Student: Which surface of Paracoccus acylphosphatase does this minibinder cover?

Target: MTASANVAHERFFIQGRVDSDKFPPWIERHARKLGVACHIDRQDRATLEAVLTGPVELLDAMEMACLLGPFQVWVDQIERRPLNSLPEQ

Starting binder: PREIRNFLRKLWDAAFDAAGGNVKAIVRLELILSDFYSNLMPEPEEEKSVDEYYKDIADAMGINYDDYKDDPEELEKEIEKRMKEVVKELQ

The predicted pose of the binder on its target:
């Protein structure tokens, strides 16, 4: 687990009241300004899932941006899972 | 509570834009806001008042809370001003 501190690939599971159509542009705007690659895979009433790629410190900043979110969003928690290049096994 | 979260959102938005994509400034901003956010959701042993949240934030920013005791809007403006200064000094 002493991986490089440079670039990480992570899936964010953002849970709460997160189905506003204002949330994806909020996430994408922050990612664009930080140079973090971002792809939103799924959004339903309770969960938004996105894959983010960038320096770990900037993924931490993306987590803070997501926790706050736009006015119509209320985030209860965010789970981050590493996406190593391939599944183990 | 909700009022403090809305202030933190405003604070984040203003300071994030002021950082202009500077990674060092964004990292410092994230660390500061993370501390404020973690204090926002304390365990339910005893409920913090809105004033106590503002006092904690002011103390962290080096602002004398008592100087703004009857004007929370002025305190918010001073905190925002100080945060923008912190972000600019890292550039």
């Amino acid at each position: 687990m002493t991986a490089s501190a440079n670039v990480a690939h992570e899936r964010f599971f953002i849970q709460g009241r997160v189905d506003s159509d204002k949330f994806p542009p909020w996430i994408e705007r922050h990612a664009r300004k930080l140079g973090v690659a971002c792809h939103i895979d799924r959004q339903d009433r309770a969960t938004l899932e996105a894959v983010l790629t960038g320096p770990v410190e900037l993924l931490d900043a993306m987590e803070m941006a997501c926790l706050l979110g736009p006015f119509q969003v209320w985030v209860d928690q965010i789970e981050r899972r590493p996406l190593n290049s391939l599944p183990e096994q | 509570p909700r009022e403090i979260r809305n202030f933190l959102r405003k604070l984040w938005d203003a300071a994030f834009d002021a950082a202009g994509g500077n990674v060092k400034a964004i990292v410092r901003l994230e660390l500061i806001l993370s501390d404020f956010y973690s204090n926002l959701m304390p365990e339910p042993e005893e409920e913090k008042s809105v004033d106590e949240y503002y006092k904690d934030i002011a103390d962290a920013m080096g602002i004398n809370y008592d100087d703004y005791k009857d004007d929370p809007e002025e305190l918010e403006k001073e905190i925002e001003k100080r945060m923008k200064e912190v972000v600019k000094e890292l550039q």

Tutor: Its first two helices cover two target helices and an adjoining loop and strand, a partly hydrophobic surface bordered by charges. All structures and outcomes here are computed predictions, not measurements. Mutated residues are always the binder's, and the partners they touch are the target's.

Student: Round one changes arginine 5 to leucine and leucine 8 to methionine, in helix 1. Arg5 rests on Trp74, and Leu8 grazes Leu68. What is the expected outcome?

Tutor: Binding is likely impaired relative to the start. Leu5 keeps Trp74 and Met8 meets Leu68, but binder Tyr37 loses Leu68, possibly displaced.

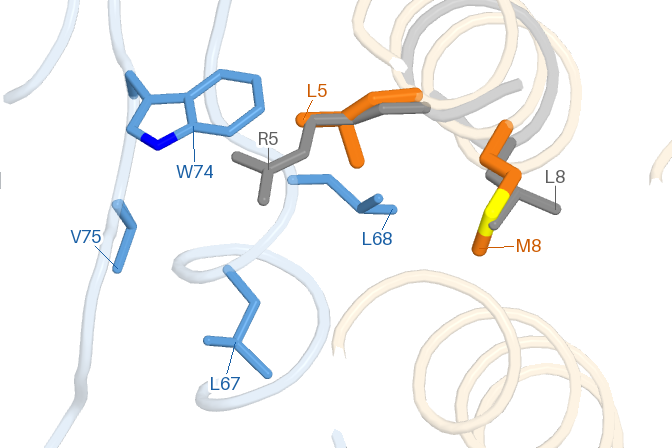
Arginine 5 to leucine and leucine 8 to methionine, with old side chains gray, new ones orange, and target residues including Leu68 and Trp74 blue. These views use one predicted model apiece and draw its polar contacts as dashes; a bond that most other predictions lack is treated as absent in the text.

Student: In helix 2, Ile26 touches Leu34, while Glu30 touches Asp60 and Ala61. Would isoleucine 26 to valine with glutamate 30 to glutamine be a step backward?

Tutor: No, the prediction is more like standing still. Both keep their partners, which may explain why.

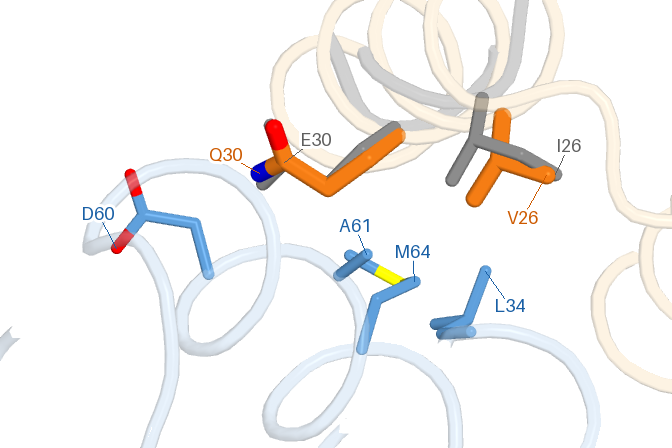
Isoleucine 26 to valine and glutamate 30 to glutamine, near target Leu34, Asp60 and Ala61.

Student: Arg5 touches Trp74, and Tyr37 in helix 2 covers Leu67 and Leu68. How does arginine 5 to lysine with tyrosine 37 to glutamate compare?

Tutor: Predicted affinity falls short of the start. Lys5 adds a hydrogen bond to Leu67's backbone, but Glu37 reaches only Leu67, and its charge probably suits that greasy patch poorly.

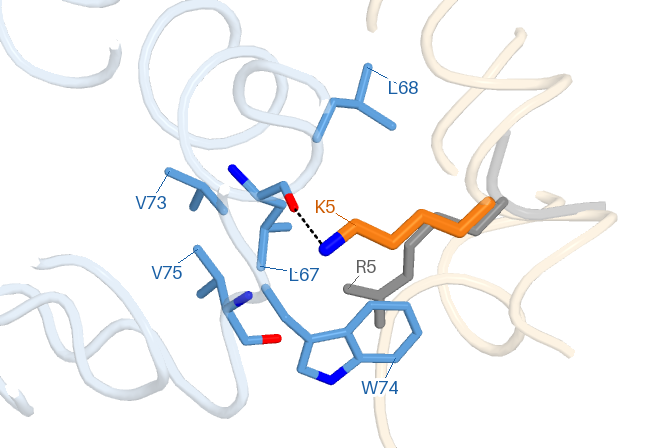
Arginine 5 to lysine, near target Leu67, Leu68 and Trp74.

Student: In helix 1, Asp13 forms a salt bridge with Arg29, and Phe16 lies against His30, Lys33 and Leu34. Does aspartate 13 to asparagine with phenylalanine 16 to valine weaken binding?

Tutor: Yes, greatly, in the prediction. No reliable bound arrangement emerges. Lost charge, lost bulk or both could be responsible.

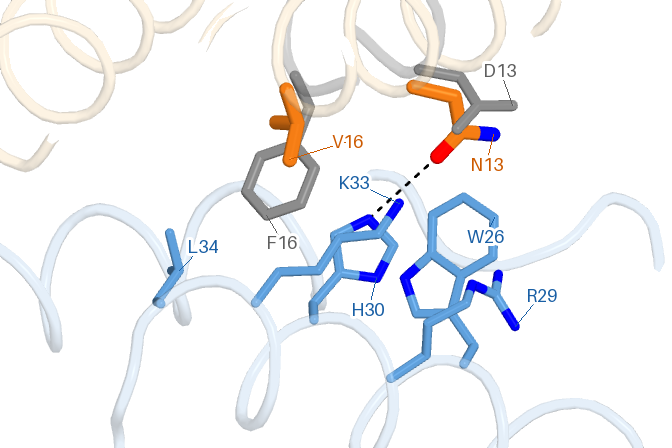
Aspartate 13 to asparagine and phenylalanine 16 to valine, near target Arg29, His30 and Leu34.

Student: What about leucine 8 to methionine, beside Leu68, with phenylalanine 16 to leucine, on that same His30 patch?

Tutor: Binding is expected to be severely impaired, again with no dependable placement. Methionine 8 allowed one earlier, so suspicion falls on losing the ring.

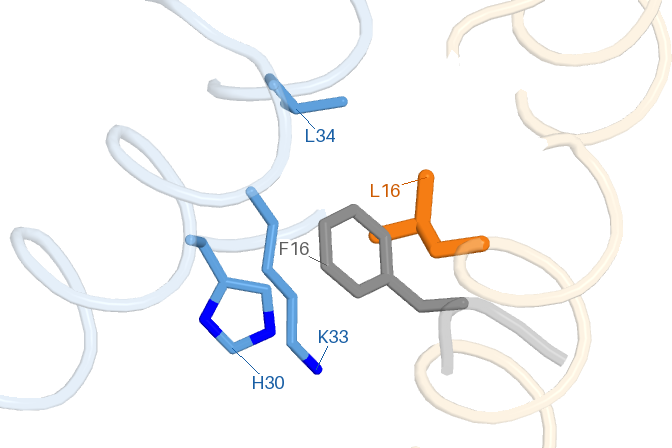
Phenylalanine 16 to leucine, near target His30, Lys33 and Leu34.

Student: Arg9 in helix 1 hydrogen-bonds to the backbone of Leu68 and Gly69 and touches Pro70 and Phe71; Ile26 meets Leu34. Would arginine 9 to lysine with isoleucine 26 to threonine be a step backward?

Tutor: No, a predicted step forward, making this the current lead. Thr26 keeps Leu34, while Lys9 bonds to the backbone of Leu68, Pro70 and Val73. Its compact ammonium group may fit that loop's carbonyls better, though neither mutation is tested alone.

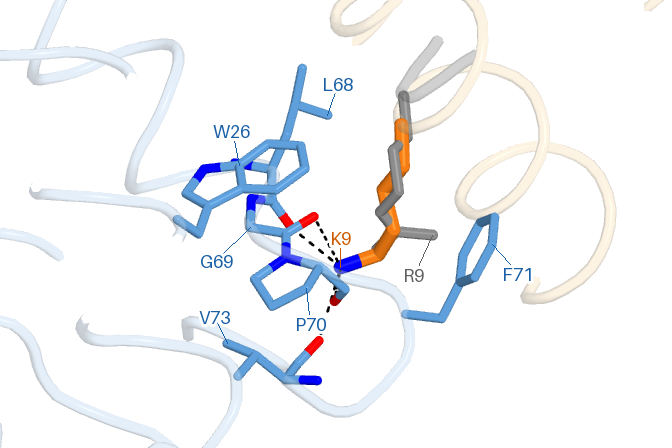
Arginine 9 to lysine, near target Leu68, Pro70 and Val73.

Student: How does arginine 5 to isoleucine, at the Trp74 contact, compare with the current lead?

Tutor: It is predicted to outperform it, and is kept. Ile5 still touches Trp74, and binder Glu30 regains Asp60, lost in the previous round. A branched hydrocarbon plausibly suits the indole ring.

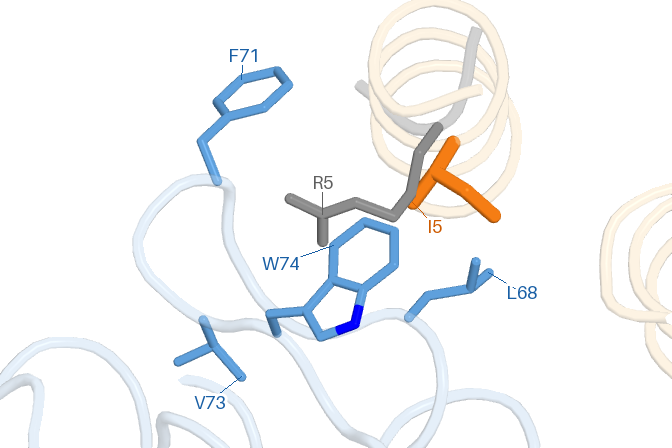
Arginine 5 to isoleucine, near target Trp74.

Student: Lys77 in helix 4 has no lasting target contact. Does lysine 77 to glutamate weaken binding?

Tutor: No, modelled binding looks unaffected, presumably because Glu77 also has no partner. It is not kept.

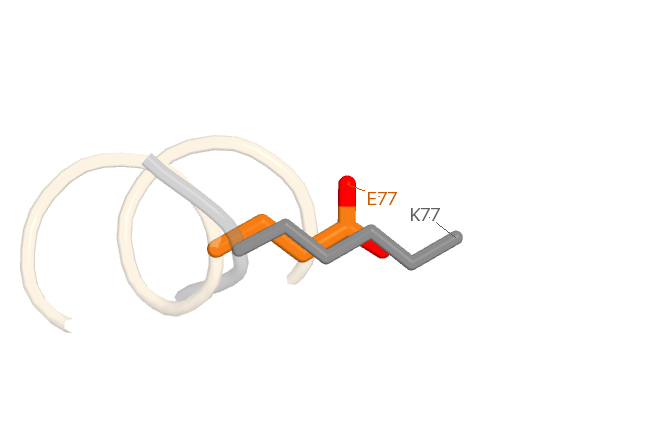
Lysine 77 to glutamate, with no target residue nearby.

Student: Tyr37 now covers Met64, Leu67 and Leu68. What is expected of tyrosine 37 to leucine?

Tutor: Binding is likely impaired. Leu37 has the same partners, so the contacts alone don't explain it; perhaps a broad ring covers them better.

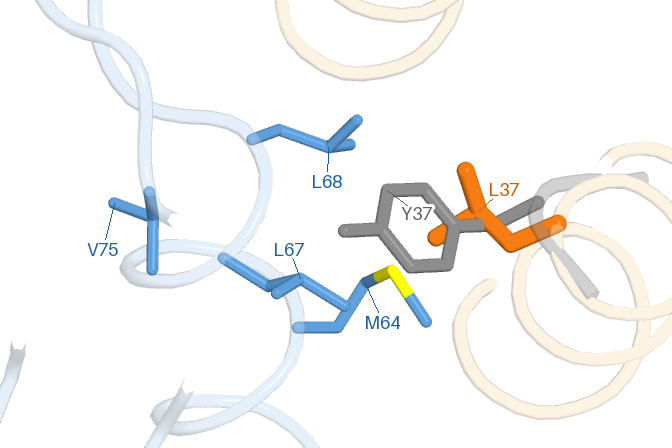
Tyrosine 37 to leucine, near target Met64, Leu67 and Leu68.

Student: In helix 2, Val23 touches Leu58, and Ser34 brushes Met64. Would valine 23 to proline with serine 34 to arginine be a step backward?

Tutor: No, a computed step forward, and both are carried on. Pro23 hardly reaches Leu58, but Arg34 lies on Met64, bonds to Asp60's backbone and forms a salt bridge with Glu63. That may drive the gain, though the pair is not separated.

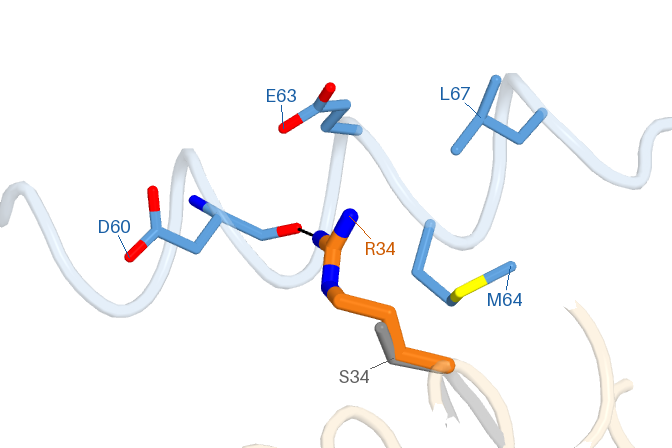
Serine 34 to arginine, near target Asp60, Glu63 and Met64.

Student: Leu8 grazes Leu68, and Tyr37 spans Met64, Leu67 and Leu68. How does leucine 8 to methionine with tyrosine 37 to leucine compare?

Tutor: Predicted affinity falls far short of the current lead. Met8 adds little, Leu37 retains only Met64, and binder Met41 loses Trp74, suggesting this end loosens.

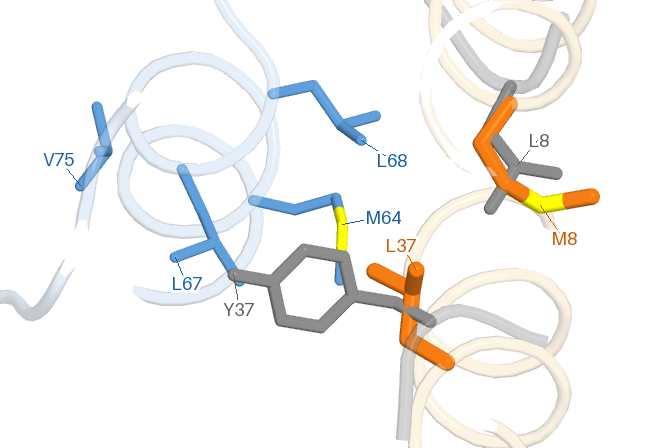
Leucine 8 to methionine and tyrosine 37 to leucine, near target Met64, Leu67 and Leu68.

Student: Pro23 skims Leu58, and Tyr37 holds its hydrophobic patch. Does proline 23 to leucine with tyrosine 37 to asparagine weaken binding?

Tutor: Yes, sharply, as modelled. Leu23 settles on Leu58, but Asn37 loses both leucines, and binder Arg2 and Met41 leave Trp74. Asparagine is probably too short and polar.

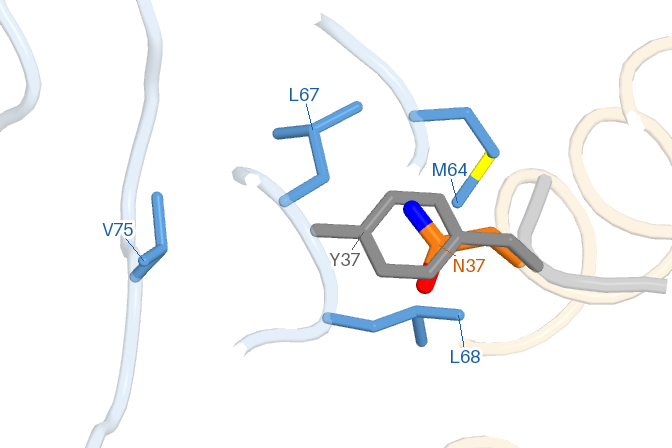
Tyrosine 37 to asparagine, near target Met64, Leu67 and Leu68.

Student: Phe16 touches His30, Lys33 and Leu34; neighbouring Asp17 pairs with Arg29 and Lys33. What is expected of phenylalanine 16 to methionine with aspartate 17 to glutamate?

Tutor: Binding is likely impaired. Met16 loses Lys33 and Glu17 loses Arg29, and either loss could matter.

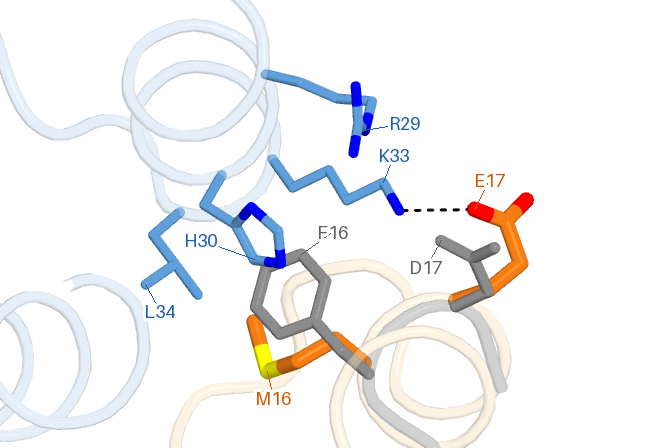
Phenylalanine 16 to methionine and aspartate 17 to glutamate, near target Arg29, His30 and Lys33.

Student: Met41, in a loop, touches Trp74; Pro72 in helix 4 has no steady partner. Would methionine 41 to glutamine with proline 72 to arginine be a step backward?

Tutor: Yes, predicted binding worsens. Neither new residue holds the target, so losing methionine's contact with the indole is a plausible cause.

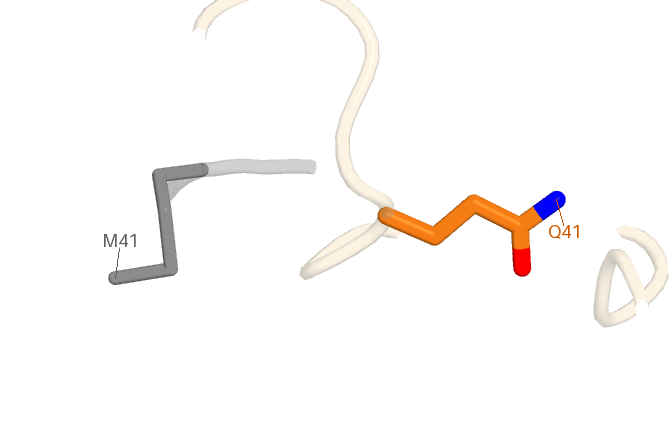
Methionine 41 to glutamine, with the old binder overlaid on the new pose and no target residue nearby.

Student: Phe16 occupies the His30 patch, and Glu30 touches Asp60, Ala61 and Met64. How does phenylalanine 16 to tyrosine with glutamate 30 to glutamine compare?

Tutor: It falls short in predicted affinity. Both keep their partners, and Tyr16 adds a hydrogen bond to His30's backbone, so the contacts offer no explanation. Gln30 appeared in a neutral pair earlier, hinting that the hydroxyl carries a cost.

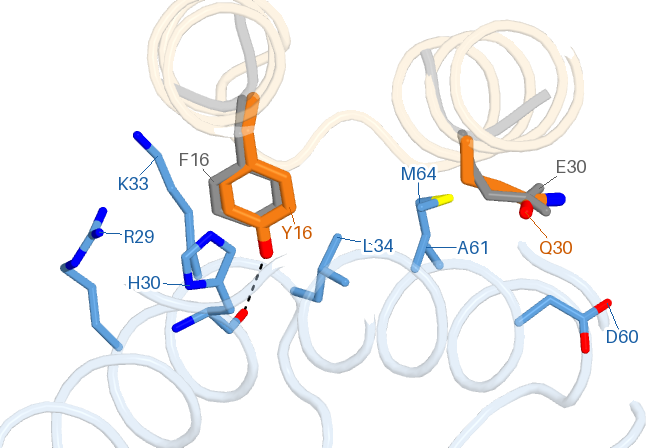
Phenylalanine 16 to tyrosine and glutamate 30 to glutamine, near target His30, Lys33, Asp60 and Met64.

Student: Tyr37 covers Met64, Leu67 and Leu68, and Met41 meets Trp74. Does tyrosine 37 to glutamine with methionine 41 to glutamine weaken binding?

Tutor: Yes, the predicted loss is large. Gln37 merely brushes Met64 and Leu67, and Gln41 has no stable contact. Polar amides seem poor substitutes on this hydrophobic surface.

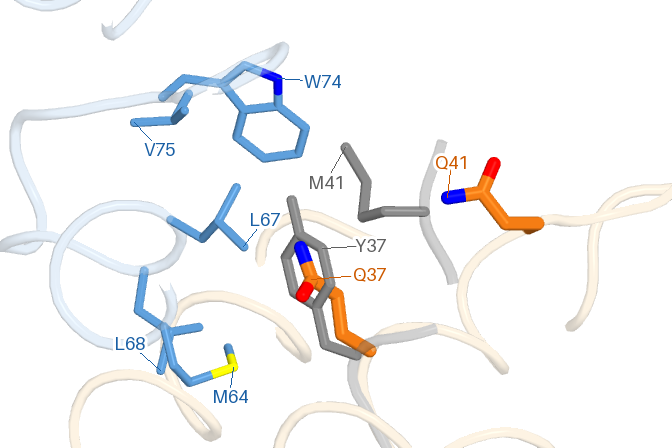
Tyrosine 37 to glutamine and methionine 41 to glutamine, near target Met64, Leu67 and Trp74.

Student: Glu73 and Val86 in helix 4 lack steady partners. What is expected of glutamate 73 to aspartate with valine 86 to isoleucine?

Tutor: Binding is likely comparable, probably because both remain outside the interface. The current lead stands.

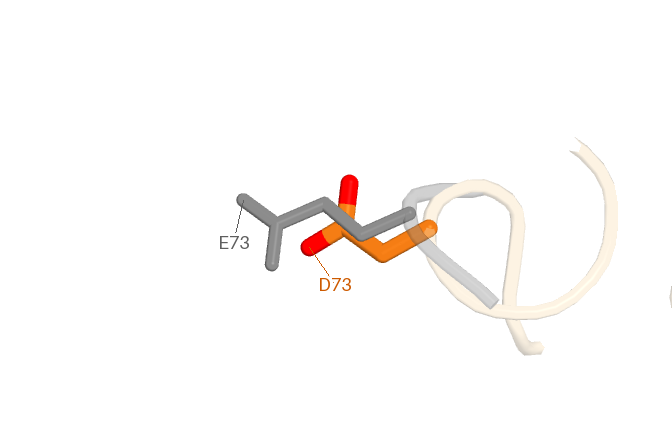
Glutamate 73 to aspartate, with no target residue nearby.

Student: Which design is best overall?

Tutor: The one carrying Ile5, Lys9, Pro23, Thr26 and Arg34. It has a confidently modelled interface and is predicted to bind far better than the start.

Final binder: PREIINFLKKLWDAAFDAAGGNPKATVRLELILRDFYSNLMPEPEEEKSVDEYYKDIADAMGINYDDYKDDPEELEKEIEKRMKEVVKELQ

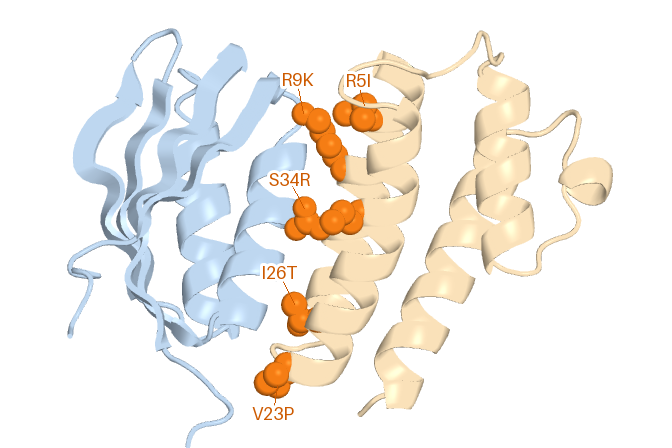
The final complex, with the target pale blue, the binder pale orange and changed side chains as orange spheres.

Student: What does this target want from a binder?

Tutor: The predictions favor hydrophobic cover, with binder Phe16 against target His30, Lys33 and Leu34, binder Tyr37 across target Met64, Leu67 and Leu68, and binder Ile5 and Met41 on target Trp74. Binder Trp12, never mutated, spans both target helices and hydrogen-bonds to target His30.

Around that, they favor well-placed charges: binder Lys9 at the target loop's backbone, binder Asp13 and Asp17 facing the target's Arg29 and Lys33 patch, and binder Arg34 opposite target Glu63. Much of this rests on paired mutations. They argue against replacing the binder's Phe16, putting smaller or more polar residues at 37, or making 41 polar, and the helix 4 mutations tried bring no gain.